# A minibinder against an HNH nuclease domain-containing protein

The starting design is a 66-residue minibinder that lays two helices against an HNH nuclease domain-containing protein from the Terrabacteria group. All structures and outcomes here are computed, not measured.

Target: MPQVRVYNLGYDPDTGIGELLHTTTVRHAFGMIRREVAIPVELTMLDERIVPTALELTRELSGAWVEGAGRRSVGFSFRAVHERDHWTCAYCGRSVSRTPACEALLATVDHIQPVSRGGMSSWTNLVSACKECNNRKADRTPVEAGMPLRFEPYDPALSYRVGGHVEDLPILVSA

Starting design: MVSEETYRRLMRETLEDILEDVRGAESDDFVIEAFEYYSKEFKDWVRMDARREAAGLAPSRSRRRR

Structure prediction before any mutation:
Amino acid sequence: MPQVRVYNLGYDPDTGIGELLHTTTVRHAFGMIRREVAIPVELTMLDERIVPTALELTRELSGAWVEGAGRRSVGFSFRAVHERDHWTCAYCGRSVSRTPACEALLATVDHIQPVSRGGMSSWTNLVSACKECNNRKADRTPVEAGMPLRFEPYDPALSYRVGGHVEDLPILVSA
Amino acid sequence: MVSEETYRRLMRETLEDILEDVRGAESDDFVIEAFEYYSKEFKDWVRMDARREAAGLAPSRSRRRR
Repeated sequence: MPQVRVYNLGYDPDTGIGELLHTTTVRHAFGMIRREVAIPVELTMLDERIVPTALELTRELSGAWVEGAGRRSVGFSFRAVHERDHWTCAYCGRSVSRTPACEALLATVDHIQPVSRGGMSSWTNLVSACKECNNRKADRTPVEAGMPLRFEPYDPALSYRVGGHVEDLPILVSA
Repeated sequence: MVSEETYRRLMRETLEDILEDVRGAESDDFVIEAFEYYSKEFKDWVRMDARREAAGLAPSRSRRRR
């Protein structure tokens, strides 16, 4: 399942240059578009449907932190990692869950840098992964395993500077 | 199958149409319905231009009337 990239105001669609703020689902992207918080700037055809693949905010996210909003804790947990990643395997892109129809799609949390090599359990070192991909990667980094990440892990608390609607940051809405 | 140039033009025009149609939308469902409507229309436009290209005809005209 593809994720939608969300760029700050000033995205250049001709060059693809912009400030990536976070990613979201297509469903949440529709809500952002409806509320006029963002506009679609890239589309693709997916399974006979046109979907957005990138949005641009309609207002510039200021450099100033909103202290209270920026410090509102999204409780760190492996479930929160899955919610940040929209229950999507970072390596193969398939949907994962705690009750999958196929054991290969069991939701797991992968350390990008493995624990055995000093990797920490942090927002930026953890991603959602299906059991199959996690087992295949084993104690290797994505580069070592030849398994590039499909999306970049981010720390939701550090991305919490959007003027306007808290619900446009799905993880923070749940907190 | 249409040329890459025609496909990109159709997609850009579709993007512009979607932006216009969803302005002031009252619900998320309205936005979803607009994307669904243009998904069907886009497929038809691609098929039409593919047939024209196979027949050696020019692509369809731009639909910038909206």

On binder helix 1, M11, L15 and L19 rest on the target's strands. Helix 2 reaches from a target helix across to those strands, and the connecting loop makes backbone hydrogen bonds to target R34 and E36. Each mutant is compared with its parent, the best design so far.

## The middle of the interface and its rim

The A25V, F35E mutant seems, by prediction, to bind far less strongly than the parent. Binder A25 only grazes target R34, whereas F35 sits among target F30, I33, L43, I50, V51 and P52. The mutant has no reliable pose, plausibly because a carboxylate is costly to bury in that hydrophobic patch.

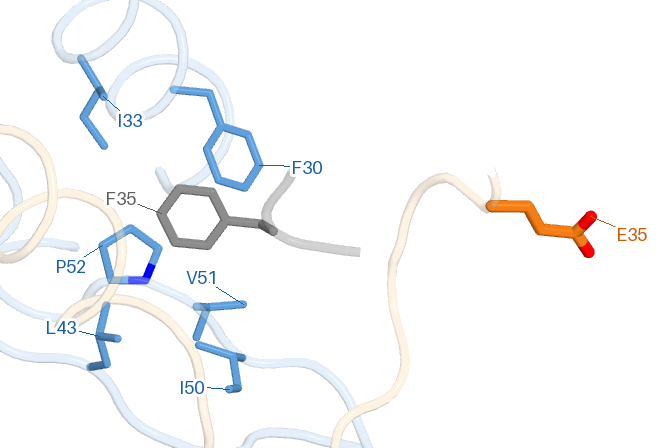
F35E overlaid on the parent's pose near target F30, I33, L43, I50, V51 and P52, with the old side chain gray, the new one orange and the target blue. Each close-up shows one of several predicted models, with close polar atoms joined by dashes; some don't hold up in repeat predictions, and the text doesn't count them.

For L19I with R23K, the predicted effect on binding is favorable. Binder I19 keeps leucine's contact with target P40 but drops I39, and K23, like the arginine, hardly reaches target E36. Binder V22 now meets target I33, so the branched isoleucine may help helix 1 settle. This mutant becomes the parent.

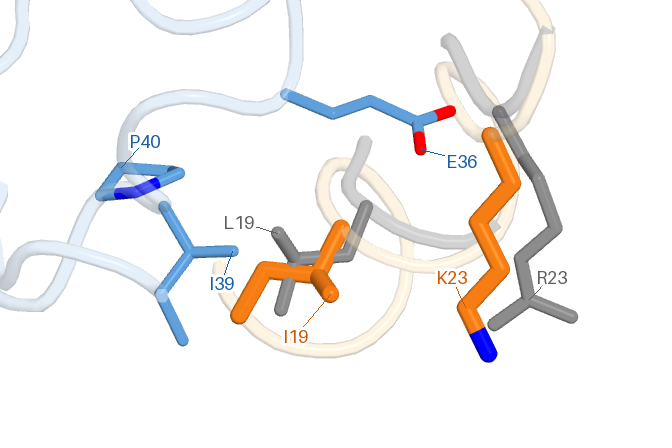
L19I and R23K beside target E36, I39 and P40.

Given I32E, Y38R and M48E, the binder is predicted to bind more readily. Its position 32 still lies against target F30, 38 only brushes target I50, and 48 stays out of steady contact. Elsewhere, binder M11 and S39 pick up target I50, and F35 picks up P40. Polar side chains may suit these peripheral sites, though none can be credited alone. All three carry forward.

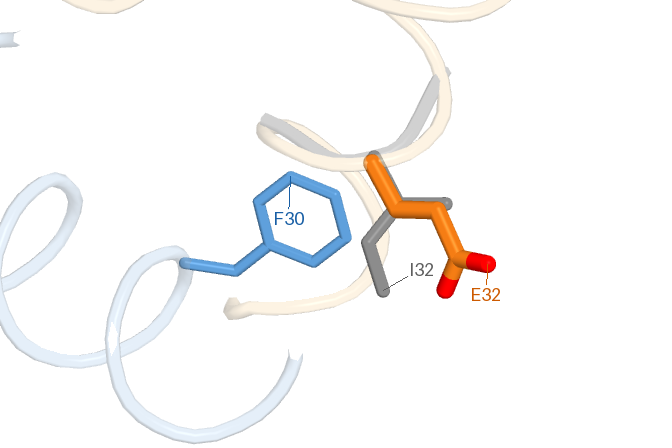
I32E next to target F30.

## Along the target's strands

Should the binder carry I18W, E26R and F42H, its affinity is expected to fall sharply. No convincing pose emerges. Binder I18 lay just off target P40 and L43, where tryptophan may be too bulky. E26R puts a positive charge near target R34, and F42H makes the ring covering target M45 and I50 smaller and more polar.

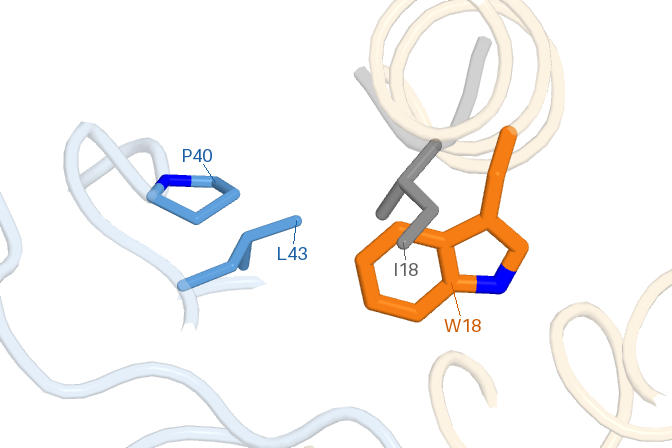
I18W overlaid on the parent's pose near target P40 and L43.

With L15D, V22D and S27Y applied, predicted binding is greatly reduced. Binder L15 covered target P40, V41 and L43, and V22 covered I33, while S27 scarcely met R34. The model cannot place this mutant with confidence, probably because both aspartates bring charge to nonpolar surfaces.

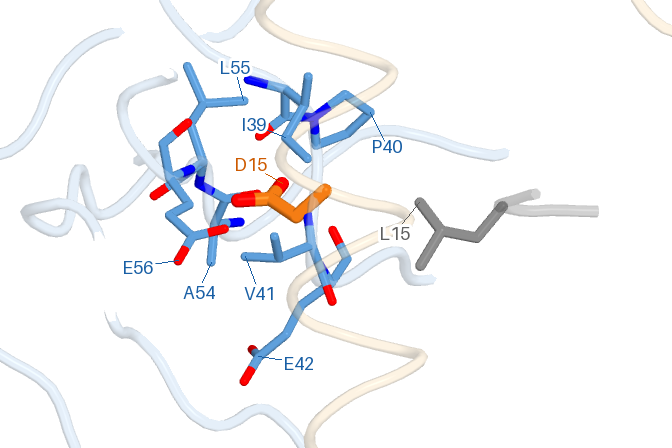
L15D overlaid on the parent's pose near target I39 to E42 and A54 to E56.

With M11H, D28E and K43W in place, modelled binding is much weaker than the parent's. Binder H11 packs against target L43 and hydrogen-bonds to its backbone, but gives up methionine's contacts with T44 and I50. Binder E28 trades a salt bridge with target R34 for contact with G31, and W43 cannot keep the bridge to target E48. The new contacts apparently do not repay these losses.

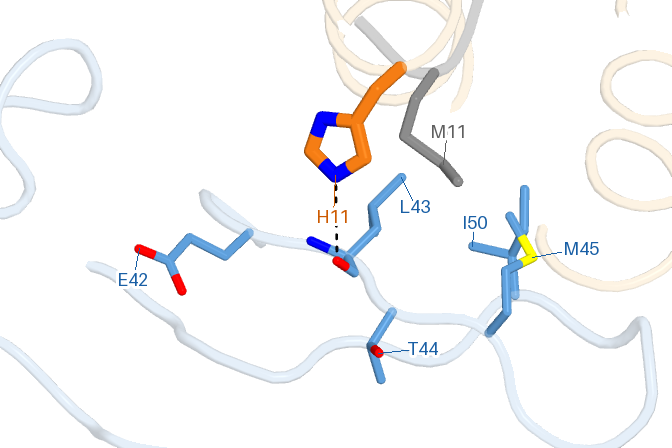
M11H beside target E42 to M45 and I50.

The M11F, V31M, F42H mutant appears in the model to bind far less strongly. Its pose is uncertain. A rigid ring replaces flexible binder M11 over target L43, T44 and I50, and a longer chain replaces V31 against target F30, I33 and R34. Either could fit poorly, and H42 again removes a phenyl ring from target M45 and I50.

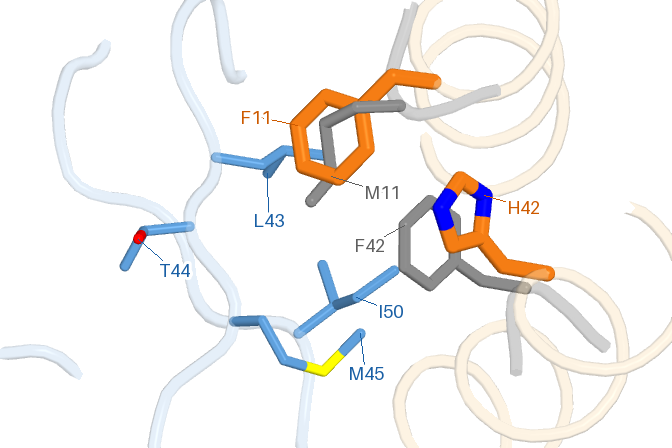
M11F and F42H near target L43, T44, M45 and I50.

## Helix 2 and the loops

For K43M, D44R and A58K, the predicted effect is about neutral, and the parent stays. Binder M43 still touches target M45 but loses lysine's salt bridge and backbone hydrogen bond with target E48. Positions 44 and 58 make no lasting contact before or after. That bridge therefore seems dispensable, unless the other mutations compensate.

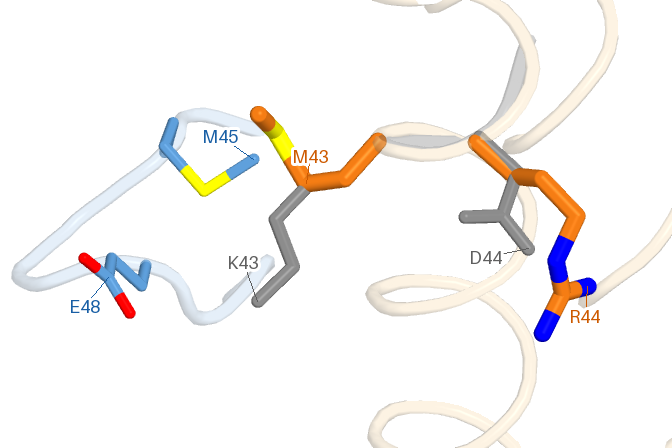
K43M and D44R with target M45 and E48.

Carrying M11I, E26I and F35K, the binder is predicted to bind much less readily. No dependable pose is found. Like glutamate earlier, lysine at binder position 35 would bury a charge among target F30, I33, I50 and their neighbors. Isoleucine also shortens the reach of position 11, while E26 had only skimmed target R34.

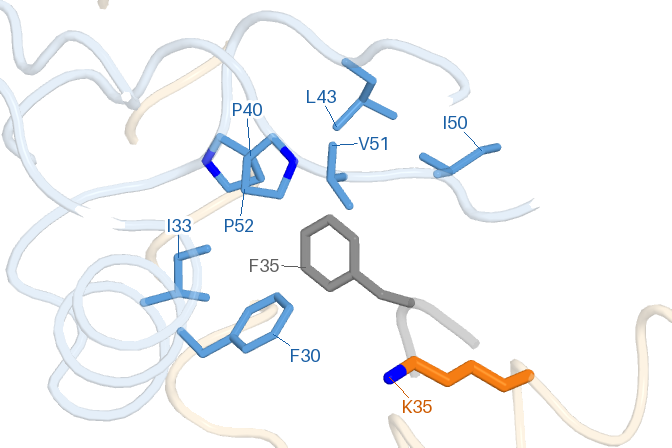
F35K overlaid on the parent's pose among target F30, I33, P40, L43, I50, V51 and P52.

If the binder takes M11L, G24R and V31L, its computed affinity drops steeply. Binder L11 merely grazes target L43 and I50, and L31 keeps target I33 and R34 but loses F30. R24 forfeits the backbone hydrogen bond to target E36, perhaps because the loop needs glycine's flexibility. Even conservative leucine replacements may disturb a close fit.

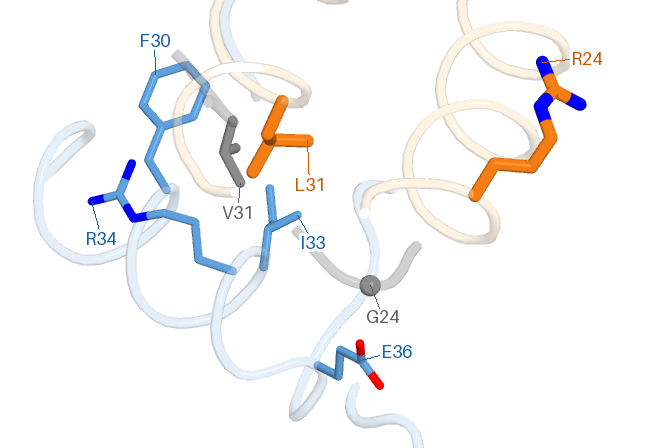
V31L and G24R near target F30, I33, R34 and E36.

## The helix 1 face and its neighbors

With T14I, F30A and D44R applied, binding is predicted to be enhanced. Binder T14 barely reached target L43 and I50, whereas I14 packs against I50. Neither binder position 30 nor 44 holds a steady contact, before or after. Replacing threonine's hydroxyl with hydrocarbon is the likeliest explanation, although binder M11 lets go of target I50 and F35 of L43. All three mutations enter the new parent.

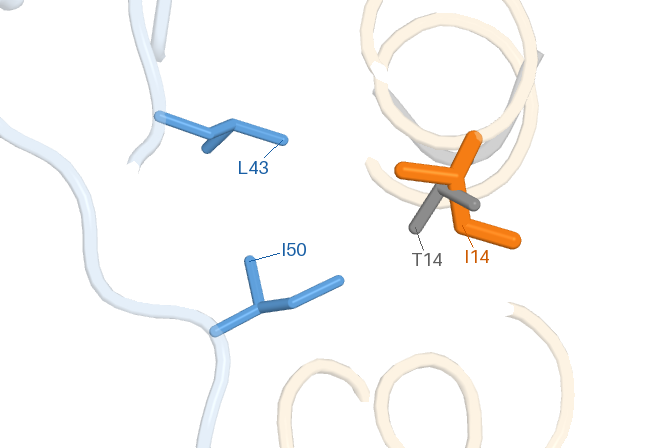
T14I beside target L43 and I50.

With M11R, L15V and V31W in place, computed binding is far weaker. Binder R11 and V15 retain only target L43. W31 leaves target I33 and R34 for M1, V26 and R27, keeping F30, and binder G24 loses its hydrogen bond to target E36. The bulky indole may push the binder into a different seat.

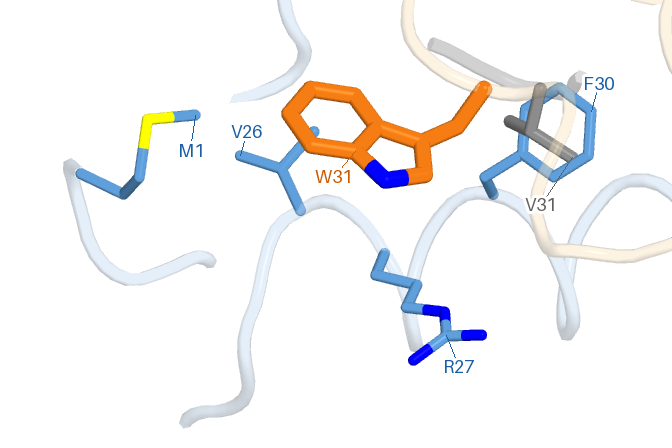
V31W, with the parent overlaid on the mutant's pose, near target M1, V26, R27 and F30.

The L15M, I18L mutant seems to bind less strongly in the prediction. Binder M15 touches the same target P40, V41 and L43 as leucine did, and position 18 remains marginal. Binder F35 exchanges target P40 for L43, and M11 regains I50. These small shifts do not clearly explain the decline.

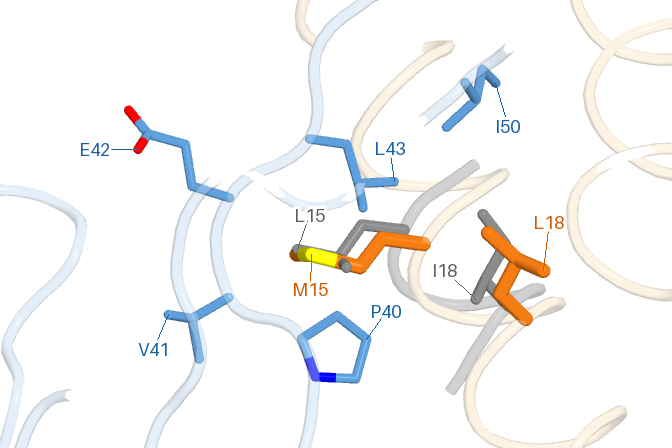
L15M and I18L near target P40 to L43 and I50.

## The charged edge of the target helix

For I14L, D28P and D29E, the predicted effect is unfavorable. Binder L14 still meets target I50. However, P28 swaps the salt bridge with target R34 for packing against F30 and G31, and the longer E29 loses aspartate's bridge to target R27. Those charge pairs probably matter more than the added packing.

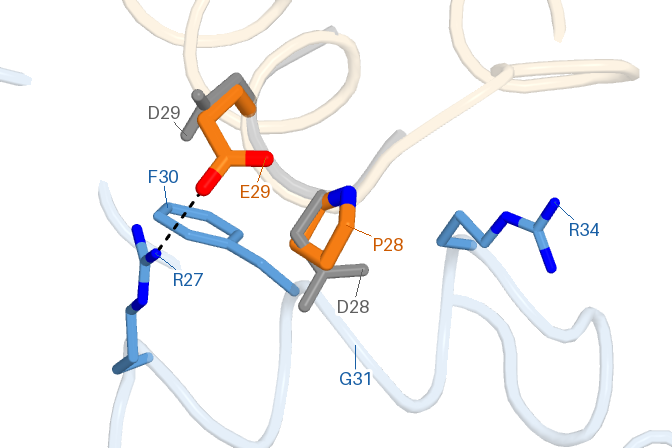
D28P and D29E near target R27, F30, G31 and R34.

Given E32Q, F35Y and F42H, the binder is expected to bind far less readily. Binder Q32 turns the parent's salt bridge with target R27 into a hydrogen bond. Y35 gains target L43 but loses I33 and P40, suggesting that the patch accommodates a hydroxyl poorly. H42 still touches target M45 and I50, though its polarity may suit them less well.

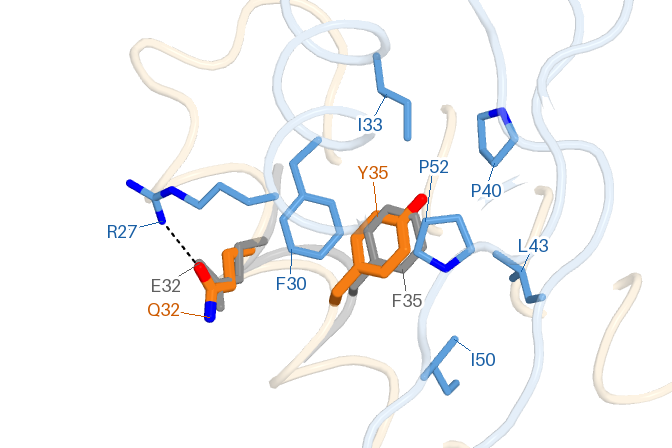
F35Y and E32Q near target R27, F30, I33, P40, L43, I50 and P52.

## The whole interface

The best design carries T14I, L19I, R23K, F30A, I32E, Y38R, D44R and M48E. It has a confidently modelled interface and is predicted to bind far better than the start.

Final design: MVSEETYRRLMREILEDIIEDVKGAESDDAVEEAFEYRSKEFKRWVREDARREAAGLAPSRSRRRR

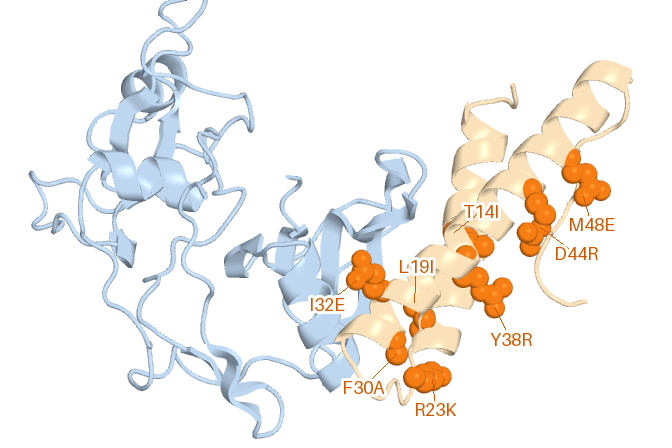
The final complex, with the target pale blue, the binder pale orange and the side chains that differ from the start as orange spheres.

The predictions favor a closely fitted hydrophobic center. Binder F35 fills the patch around target F30, I33 and I50, flanked by compact V31 and by F42 over target M45 and I50. Helix 1 supplies flexible M11 and aliphatic I14, L15, I19 and V22. Around this core, they favor binder G24 in the loop, small S39 hydrogen-bonding to the backbone of target I50, and acidic D28, D29 and E32 facing target R34 and R27. Binder E36 and K43 also pair with target R49 and E48, though the latter pair looks optional.

The predictions disfavor charged or polar groups at binder positions 15, 22, 35 and 42, larger side chains at 31, and every tested replacement of M11. Because mutations always came in groups, each single-position preference remains an inference.